# Mutating a minibinder against a Pseudomonadota integrase

The starting design is an 83-residue minibinder that lays two helices against a largely helical surface of an integrase from Pseudomonadota.

Target sequence: MIDADEMVALIESCRREMQAMLPADEFASLSSKTRQDYRQLGRTLLQRARYAEGGVAEVMTATQRPTTFYKRVAALRYCLYADLVGQLKSLRSALSARPMDRLQVMAIQAQLQQQRAFLREFDIARQSGPTDERRKRASKRQALRGLPGDWREQLYQRAAKGKYADAILVAALTGCRPEELRQGVHIRRVNNPRSGMGEIRFEIDGAKVKAHQGQPHRLIAYGAHDPHPLLEALRIRLAGRRELLVCIDSPVNFTVEARRLAHSLWPKHKHAITAYCLRHQWAADLKRHAAADSVSQGLGHASAKTRRHYGQANQASSRHALQPIAIEAERPVKPTTAKGPRHRAASSTEYTP

Starting design: RRRRRRRRRRLRRLLRRAKKLAREAQRNGVPEEVIDLIFQTIFQILDRLFDDDDDDGGFYSDSDRALESFLRRIYRNYIKRRR

The predicted pose of the binder on its target:
């Protein structure tokens, strides 16, 4: 028995992923040589991913070179796109048969579900970037240069009637990663029993957590009546609610939409403004007035060293800076080891007498 | 454009009605060949929603209306009258 809602949902998801991965005009514009190169590389990577313990993420991210990483992304995207095209054509044929080939329709639906598992792994790995994420994050810090001080307010205002309005608002107010939004960010109005004052609290489950790295859970709170325009917007969105769950189903689509909105606002800005720019600005705001460990905790870091890769204090939006009143995290922050002028250990020398 | 957005909205509404019709047809024991035609129509609506080529200038075309008329006839003949 074919379920119409399931079939439609599956086809809609596949079509959206195709549009997000490689728009039809870009697909048609690739040279024969490029298509052949991507096909060969992408098939090799998919085959290796079947046997790799870390799956698609392992084969994509096992490089320190950004150009190699982005070539792997392009090749995998091409092959995954081509597979979806072929599968949808097969589905059309099965649906057009007279009588309809119901067994084949069900088989293709199962194949499409399996393909979506690869798409999810691909999306997660693509968002993590190459192994050396330090250069990628530095580029995003540079992207803030030249934006107006209220750029986040303007971005939210442009997004306010769109699918990702809540997500942009939460990302701006917490600096969370897009994957943390996919996992869901809980917003609660509470009264602090110690102070008796109202708060708006954001609860975030960490996205890049390992046994000894990252924060599994963190909380960021603002005063309930903080006059910042983004918090005014949040209060309006909450209306009479005491809680709200903000969740997205595609970090890729969220990032693409944020970039599209920013481009419409600032078409001549030198750098692409992405969802991670919200995180860099949030970190910059906090570095101006928060304790160093609080910044690390708010970014979801278990090490003080990692916060240096995000936003500089001189990039804080002076009149538009966000000022959380509380930041709490599950794990203690490991201190930075150096205290004074740097010293270098003497070069080890092999001595052969 | 505004025409493409208006056409897309109409196709989305038609898709919702087509899904509901498929569920009702399955529940009401409608012949399988009719249910097959409903699924074929659903796929045609989805193709049009995701097709960026605008052969009809963005208008809700006569072929779009034919899909709508077909679904309305199915509802009238197999759901409204016979259960």
């Amino acid at each position: 028995m074919i379920d119409a809602d399931e079939m439609v949902a599956l086809i809609e998801s596949c079509r959206r992923e195709m549009q997000a991965m490689l728009p039809a005009d870009e697909f048609a514009s690739l040279s024969s040589k490029t298509r052949q190169d991507y096909r060969q590389l992408g098939r090799t990577l998919l085959q290796r991913a079947r046997y790799a313990e870390g799956g698609v993420a392992e084969v994509m991210t096992a490089t320190q070179r950004p150009t190699t990483f982005y070539k792997r992304v392009a090749a995998l995207r091409y092959c995954l796109y081509a597979d979806l095209v072929g599968q949808l054509k097969s589905l059309r044929s099965a649906l057009s048969a007279r009588p309809m080939d119901r067994l084949q329709v069900m088989a293709i639906q199962a194949q499409l579900q399996q393909q979506r598992a690869f798409l999810r792994e691909f999306d997660i790995a693509r968002q993590s970037g190459p192994t050396d994420e330090r250069r990628k994050r530095a580029s995003k810090r540079q992207a803030l240069r030249g934006l107006p001080g209220d750029w986040r307010e303007q971005l939210y205002q442009r997004a306010a009637k769109g699918k990702y309005a809540d997500a942009i608002l939460v990302a701006a107010l917490t600096g969370c990663r897009p994957e943390e939004l996919r996992q869901g960010v809980h917003i609660r109005r509470v009264n602090n029993p110690r102070s008796g004052m109202g708060e708006i609290r954001f609860e975030i489950d960490g996205a890049k957590v390992k046994a000894h790295q990252g924060q599994p859970h963190r909380l960021i709170a603002y005063g309930a009546h903080d006059p910042h325009p983004l918090l005014e917007a949040l209060r309006i969105r909450l209306a009479g609610r005491r809680e709200l769950l903000v969740c997205i189903d595609s970090p890729v689509n969220f990032t693409v939409e944020a970039r599209r909105l920013a481009h419409s606002l600032w078409p001549k800005h030198k750098h692409a403004i992405t969802a991670y720019c919200l995180r860099h600005q949030w970190a910059a705001d906090l570095k101006r007035h928060a304790a160093a460990d609080s910044v690390s905790q708010g970014l979801g870091h278990a090490s003080a060293k990692t916060r240096r890769h995000y936003g500089q204090a001189n990039q804080a939006s002076s009149r538009h800076a966000l000022q959380p009143i509380a930041i709490e995290a599950e794990r203690p922050v490991k201190p930075t080891t150096a205290k004074g002028p740097r010293h270098r250990a003497a070069s080890s020398t092999e001595y052969t007498p | 454009r505004r025409r493409r957005r208006r056409r897309r909205r109409r196709l989305r509404r038609l898709l919702r009605r087509a899904k509901k019709l498929a569920r009702e047809a399955q529940r009401n024991g409608v012949p399988e060949e009719v249910i097959d035609l409903i699924f074929q129509t659903i796929f045609q609506i989805l193709d049009r929603l995701f097709d960026d080529d605008d052969d009809d200038g963005g208008f809700y075309s006569d072929s779009d209306r034919a899909l709508e008329s077909f679904l309305r006839r199915i509802y009238r003949n197999y759901i409204k009258r016979r259960r």

The binder's second helix sets Phe39, Phe43 and Leu46 against a nonpolar strip that includes target Met7, Val8, Ile11 and Leu95. Salt bridges flank this strip: binder Lys19 and Arg23 pair with target Asp5, and binder Asp47 with target Arg15 and Arg92. All structures and outcomes here are computed predictions, untested by experiment.

## Round 1: L37E

Relative to the parent sequence, the best design so far, L37E makes the predicted interaction neither stronger nor weaker. Binder Leu37, in the second helix, only grazes target Arg98. Glutamate forms no steady contact despite its complementary charge, and the mutation is not kept.

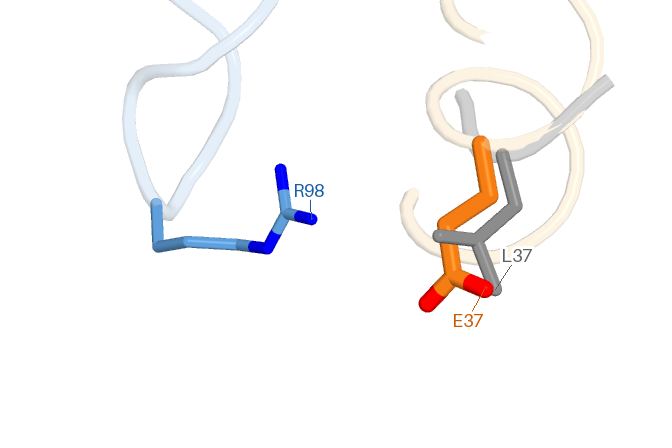
L37E beside target Arg98, with the old side chain gray, the new one orange and target residues blue. Throughout, dashed lines are the polar contacts of just the one model drawn; the description keeps to bonds found in a majority of the models.

## Round 2: I42V

For the I42V variant, predicted binding strength shrinks sharply. Binder Ile42, in the second helix, lightly touches target Ala4, Met7 and Val8, whereas valine reaches only Val8. Binder Phe39 and Phe43 also lose contact with target Met7 and Leu91, respectively, suggesting that isoleucine's extra carbon supports the surrounding packing. Ile42 stays.

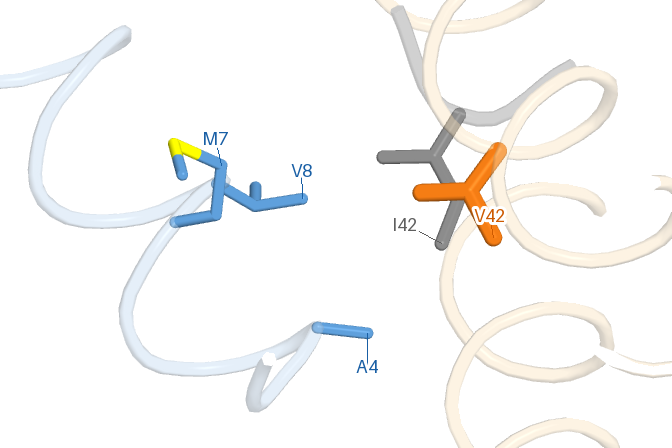
I42V with target Ala4, Met7 and Val8.

## Round 3: D36L

With D36L, the binder is predicted to hold the target less firmly. Leucine at this second-helix position still rests against target Met100 but cannot reproduce aspartate's salt bridge to target Arg102, and first-helix contacts rearrange. A purely nonpolar group may suit this charged edge poorly. The parent sequence is unchanged.

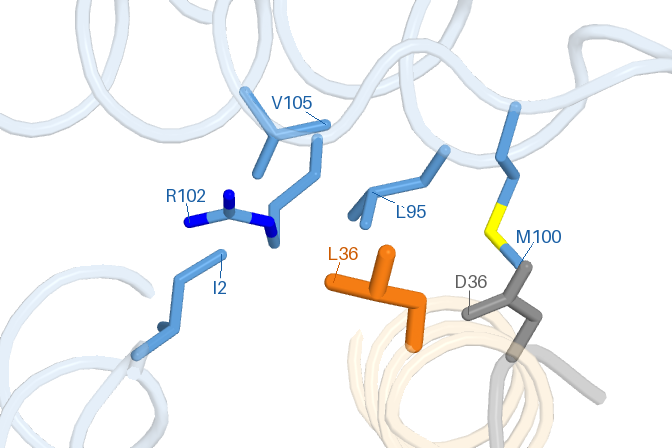
D36L with target residues including Leu95, Met100 and Arg102.

## Round 4: I42M+L46V

Relative to the parent sequence, I42M+L46V makes the modelled interaction much weaker. Binder Met42 lies more fully against target Ala4 and Val8 than isoleucine does, but shortening binder Leu46 gives up its contact with Val8, leaving target Ile11 and Glu12. Both replacements are nonpolar, so shape is the likely problem, though neither can be blamed alone. The pair is dropped.

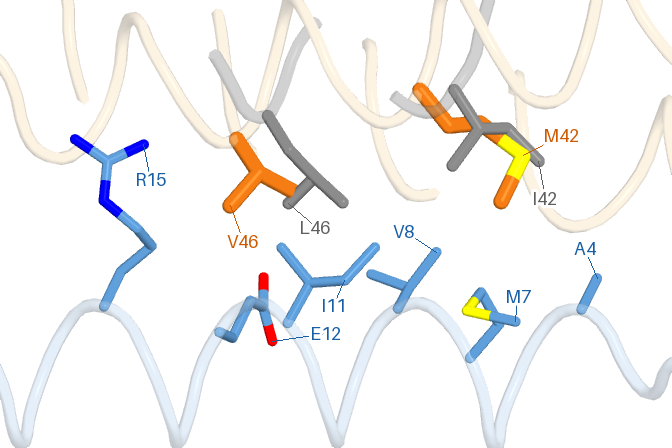
I42M+L46V with target residues including Ala4, Val8, Ile11 and Glu12.

## Round 5: R23E+I42T

For the R23E+I42T variant, computed binding strength falls steeply. No reliable bound arrangement emerges, so any explanation rests on the old contacts. Glutamate replaces a first-helix arginine paired with target Asp5, inviting repulsion, while threonine would bring a hydroxyl to the nonpolar strip. Either could be responsible, and neither is kept.

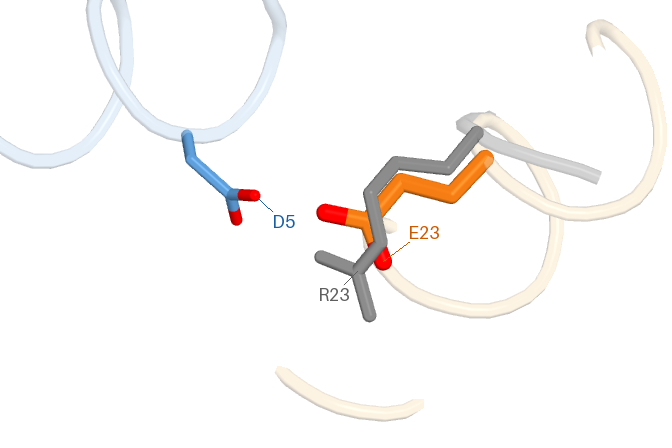
R23E near target Asp5, with the variant laid onto the parent's pose.

## Round 6: K19N

With K19N, the binder is expected to hold the target far less firmly. Binder Lys19, in the first helix, lies against target Val8 and pairs with target Asp5. Short, neutral asparagine probably does neither job well, although the variant cannot be placed with confidence. Lys19 remains.

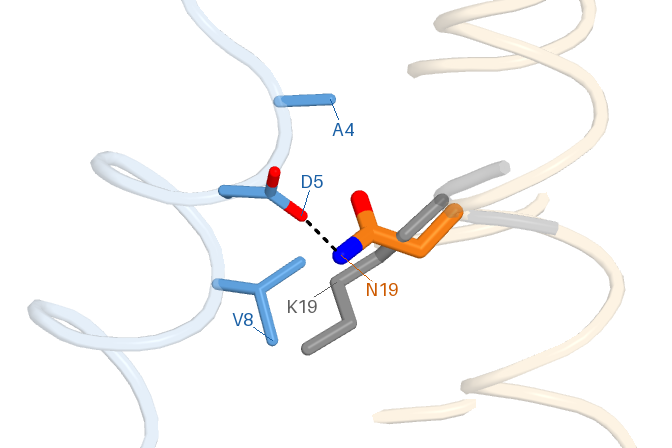
K19N with target Ala4, Asp5 and Val8.

## Round 7: F39L

Relative to the parent sequence, F39L leaves the predicted interaction about as strong. Leucine retains the ring's contacts with target Ile2 and Ala4 while losing Met7. A smaller nonpolar side chain seems sufficient here, but without a gain the parent keeps Phe39.

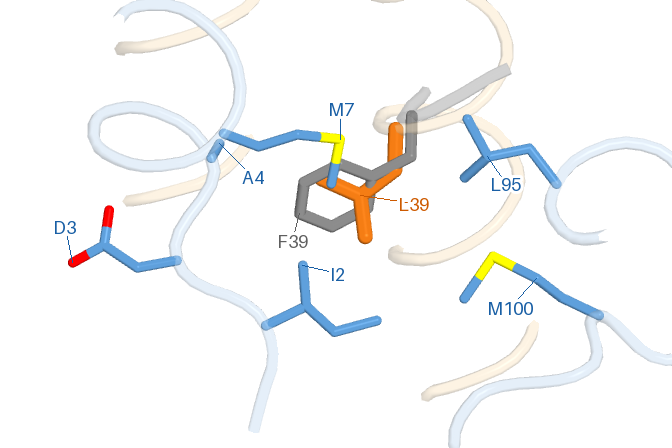
F39L with target residues including Ile2, Ala4 and Met7.

## Round 8: E32Q+L46M

For the E32Q+L46M variant, modelled binding strength shrinks. In the binder's second helix, Gln32 makes fuller contact with target Arg102 than glutamate does, but lacks the complementary charge. Binder Met46 keeps target Val8 and Ile11 and loses Glu12. The two effects cannot be separated, and both mutations are discarded.

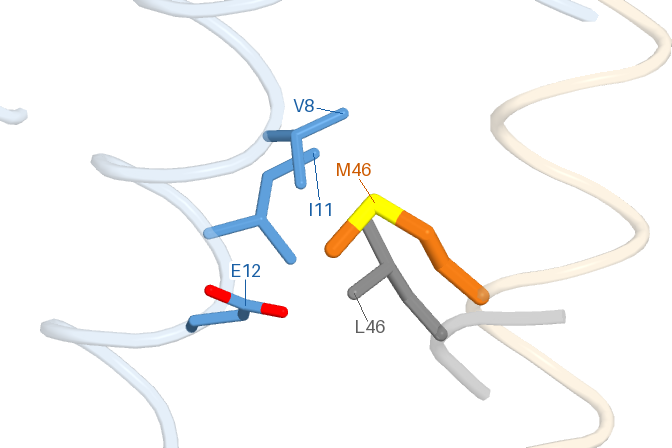
L46M with target Val8, Ile11 and Glu12.

## Round 9: Q26W+I35W

With Q26W+I35W, the binder's predicted hold is much looser. In the parent, first-helix Gln26 touches target Met1 and hydrogen-bonds to the backbone of target Ile2, while second-helix Ile35 brushes target Arg102. The tryptophans may crowd the interface or cost that hydrogen bond, but no dependable pose is available to check. Neither is retained.

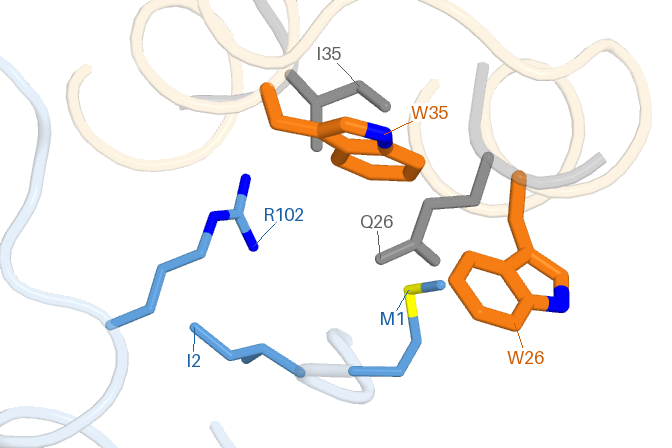
Q26W+I35W laid onto the parent's pose, with target Met1, Ile2 and Arg102.

## Round 10: F50Y

Relative to the parent sequence, F50Y makes the predicted interaction stronger. Binder Phe50, in the second helix, rests against target Glu12 and Arg15. Tyrosine preserves both contacts and adds a hydrogen bond to Glu12, the likely source of the gain: its hydroxyl suits a ring surrounded by charged residues. F50Y joins the parent sequence.

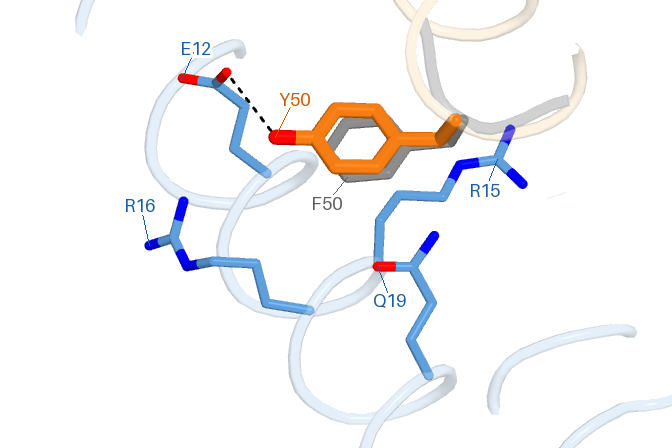
F50Y with target Glu12, Arg15, Arg16 and Gln19.

## Round 11: Q40Y+Q44L

For the Q40Y+Q44L variant, computed binding strength grows. In the binder's second helix, Tyr40 gives up glutamine's hydrogen bond to the backbone of target Leu95 but lies across both Leu95 and Ser96. Binder Leu44 just reaches target Arg92, where glutamine has no steady contact. Binder Leu37 and Ile42 also settle against target Arg98 and Met7, respectively.

Broader packing plausibly explains the gain, though this round cannot divide the credit. Both mutations are carried forward with F50Y.

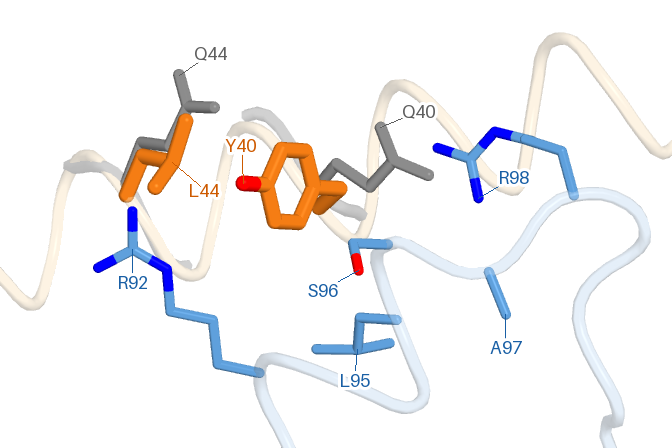
Q40Y+Q44L with target residues including Arg92, Leu95 and Ser96.

## Round 12: I42K

With I42K, the binder is predicted to grip the target far less firmly. Binder Ile42 now sits against target Met7, and lysine would presumably bury a charge in nonpolar surroundings, although the variant's placement is uncertain. The parent keeps isoleucine.

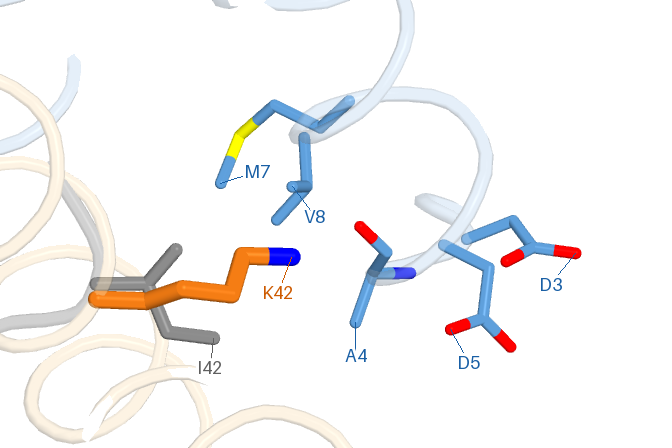
I42K laid onto the parent's pose, with target residues including Ala4, Met7 and Val8.

## Round 13: D36T

Relative to the parent sequence, D36T makes the modelled interaction neither stronger nor weaker. The binder shifts, and its Thr36 loses the salt bridge to target Arg102 but keeps target Met100, touches Leu95 and hydrogen-bonds to Arg98. The bridge thus appears replaceable, perhaps because threonine offers a polar alternative that leucine lacks. Asp36 is retained.

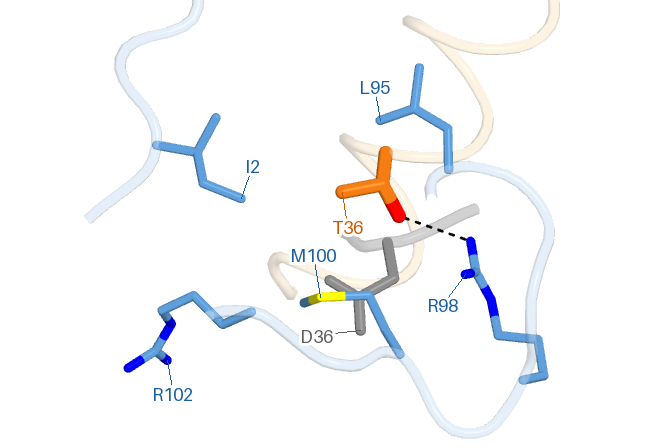
D36T with target residues including Leu95, Arg98, Met100 and Arg102.

## Round 14: Y40A

For the Y40A variant, predicted binding strength drops greatly. Binder Tyr40 covers target Leu95 and Ser96, whereas alanine scarcely reaches Leu95. Because binder Leu44 is still present, the loss shows that this design depends on the side chain at position 40, probably for its broad contact. Tyr40 stays.

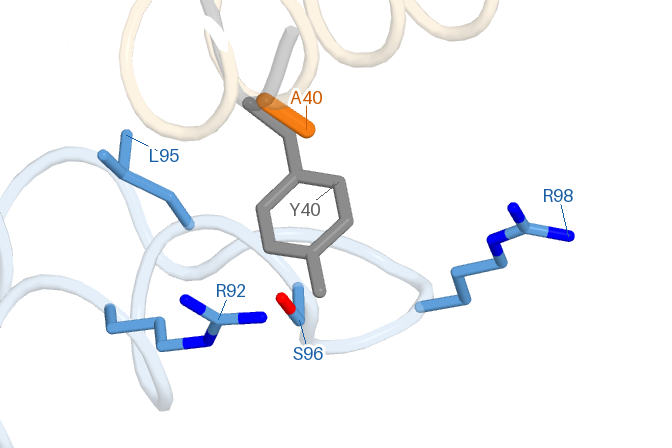
Y40A with target Arg92, Leu95, Ser96 and Arg98.

## The final design: Q40Y+Q44L+F50Y

The best design carries Q40Y+Q44L+F50Y. Its interface is confidently modelled, and its predicted binding is far better than that of the starting design.

Final sequence: RRRRRRRRRRLRRLLRRAKKLAREAQRNGVPEEVIDLIFYTIFLILDRLYDDDDDDGGFYSDSDRALESFLRRIYRNYIKRRR

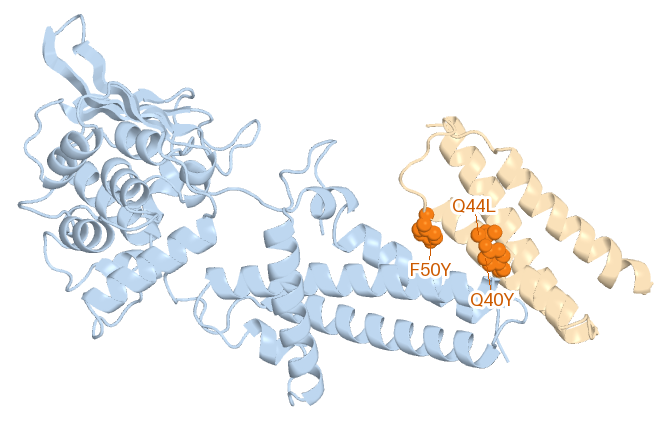
The final complex, with the target pale blue, the binder pale orange and the side chains changed by Q40Y+Q44L+F50Y as orange spheres.

## What this target wants from a binder

The predictions favor a closely fitted nonpolar center, formed by binder Phe39, Ile42, Phe43 and Leu46. Position 39 accepts leucine, whereas position 42 does not tolerate even valine. On either side, they favor binder Tyr40 over target Leu95 and Ser96, and binder Tyr50 hydrogen-bonded to target Glu12.

Around this center, the favored design matches the target's charges, with binder Lys19 and Arg23 facing Asp5, and binder Asp47 facing Arg15 and Arg92. The roles of Phe43 and Asp47 rest on contacts alone, as neither is mutated. Binder position 36 does better with aspartate or threonine than with leucine.

The predictions argue against shrinking or charging binder position 42, asparagine at 19 and alanine at 40. Replacing Leu46, reversing the charge at 23 and placing tryptophans at 26 and 35 also look risky, though that evidence comes only from paired mutations.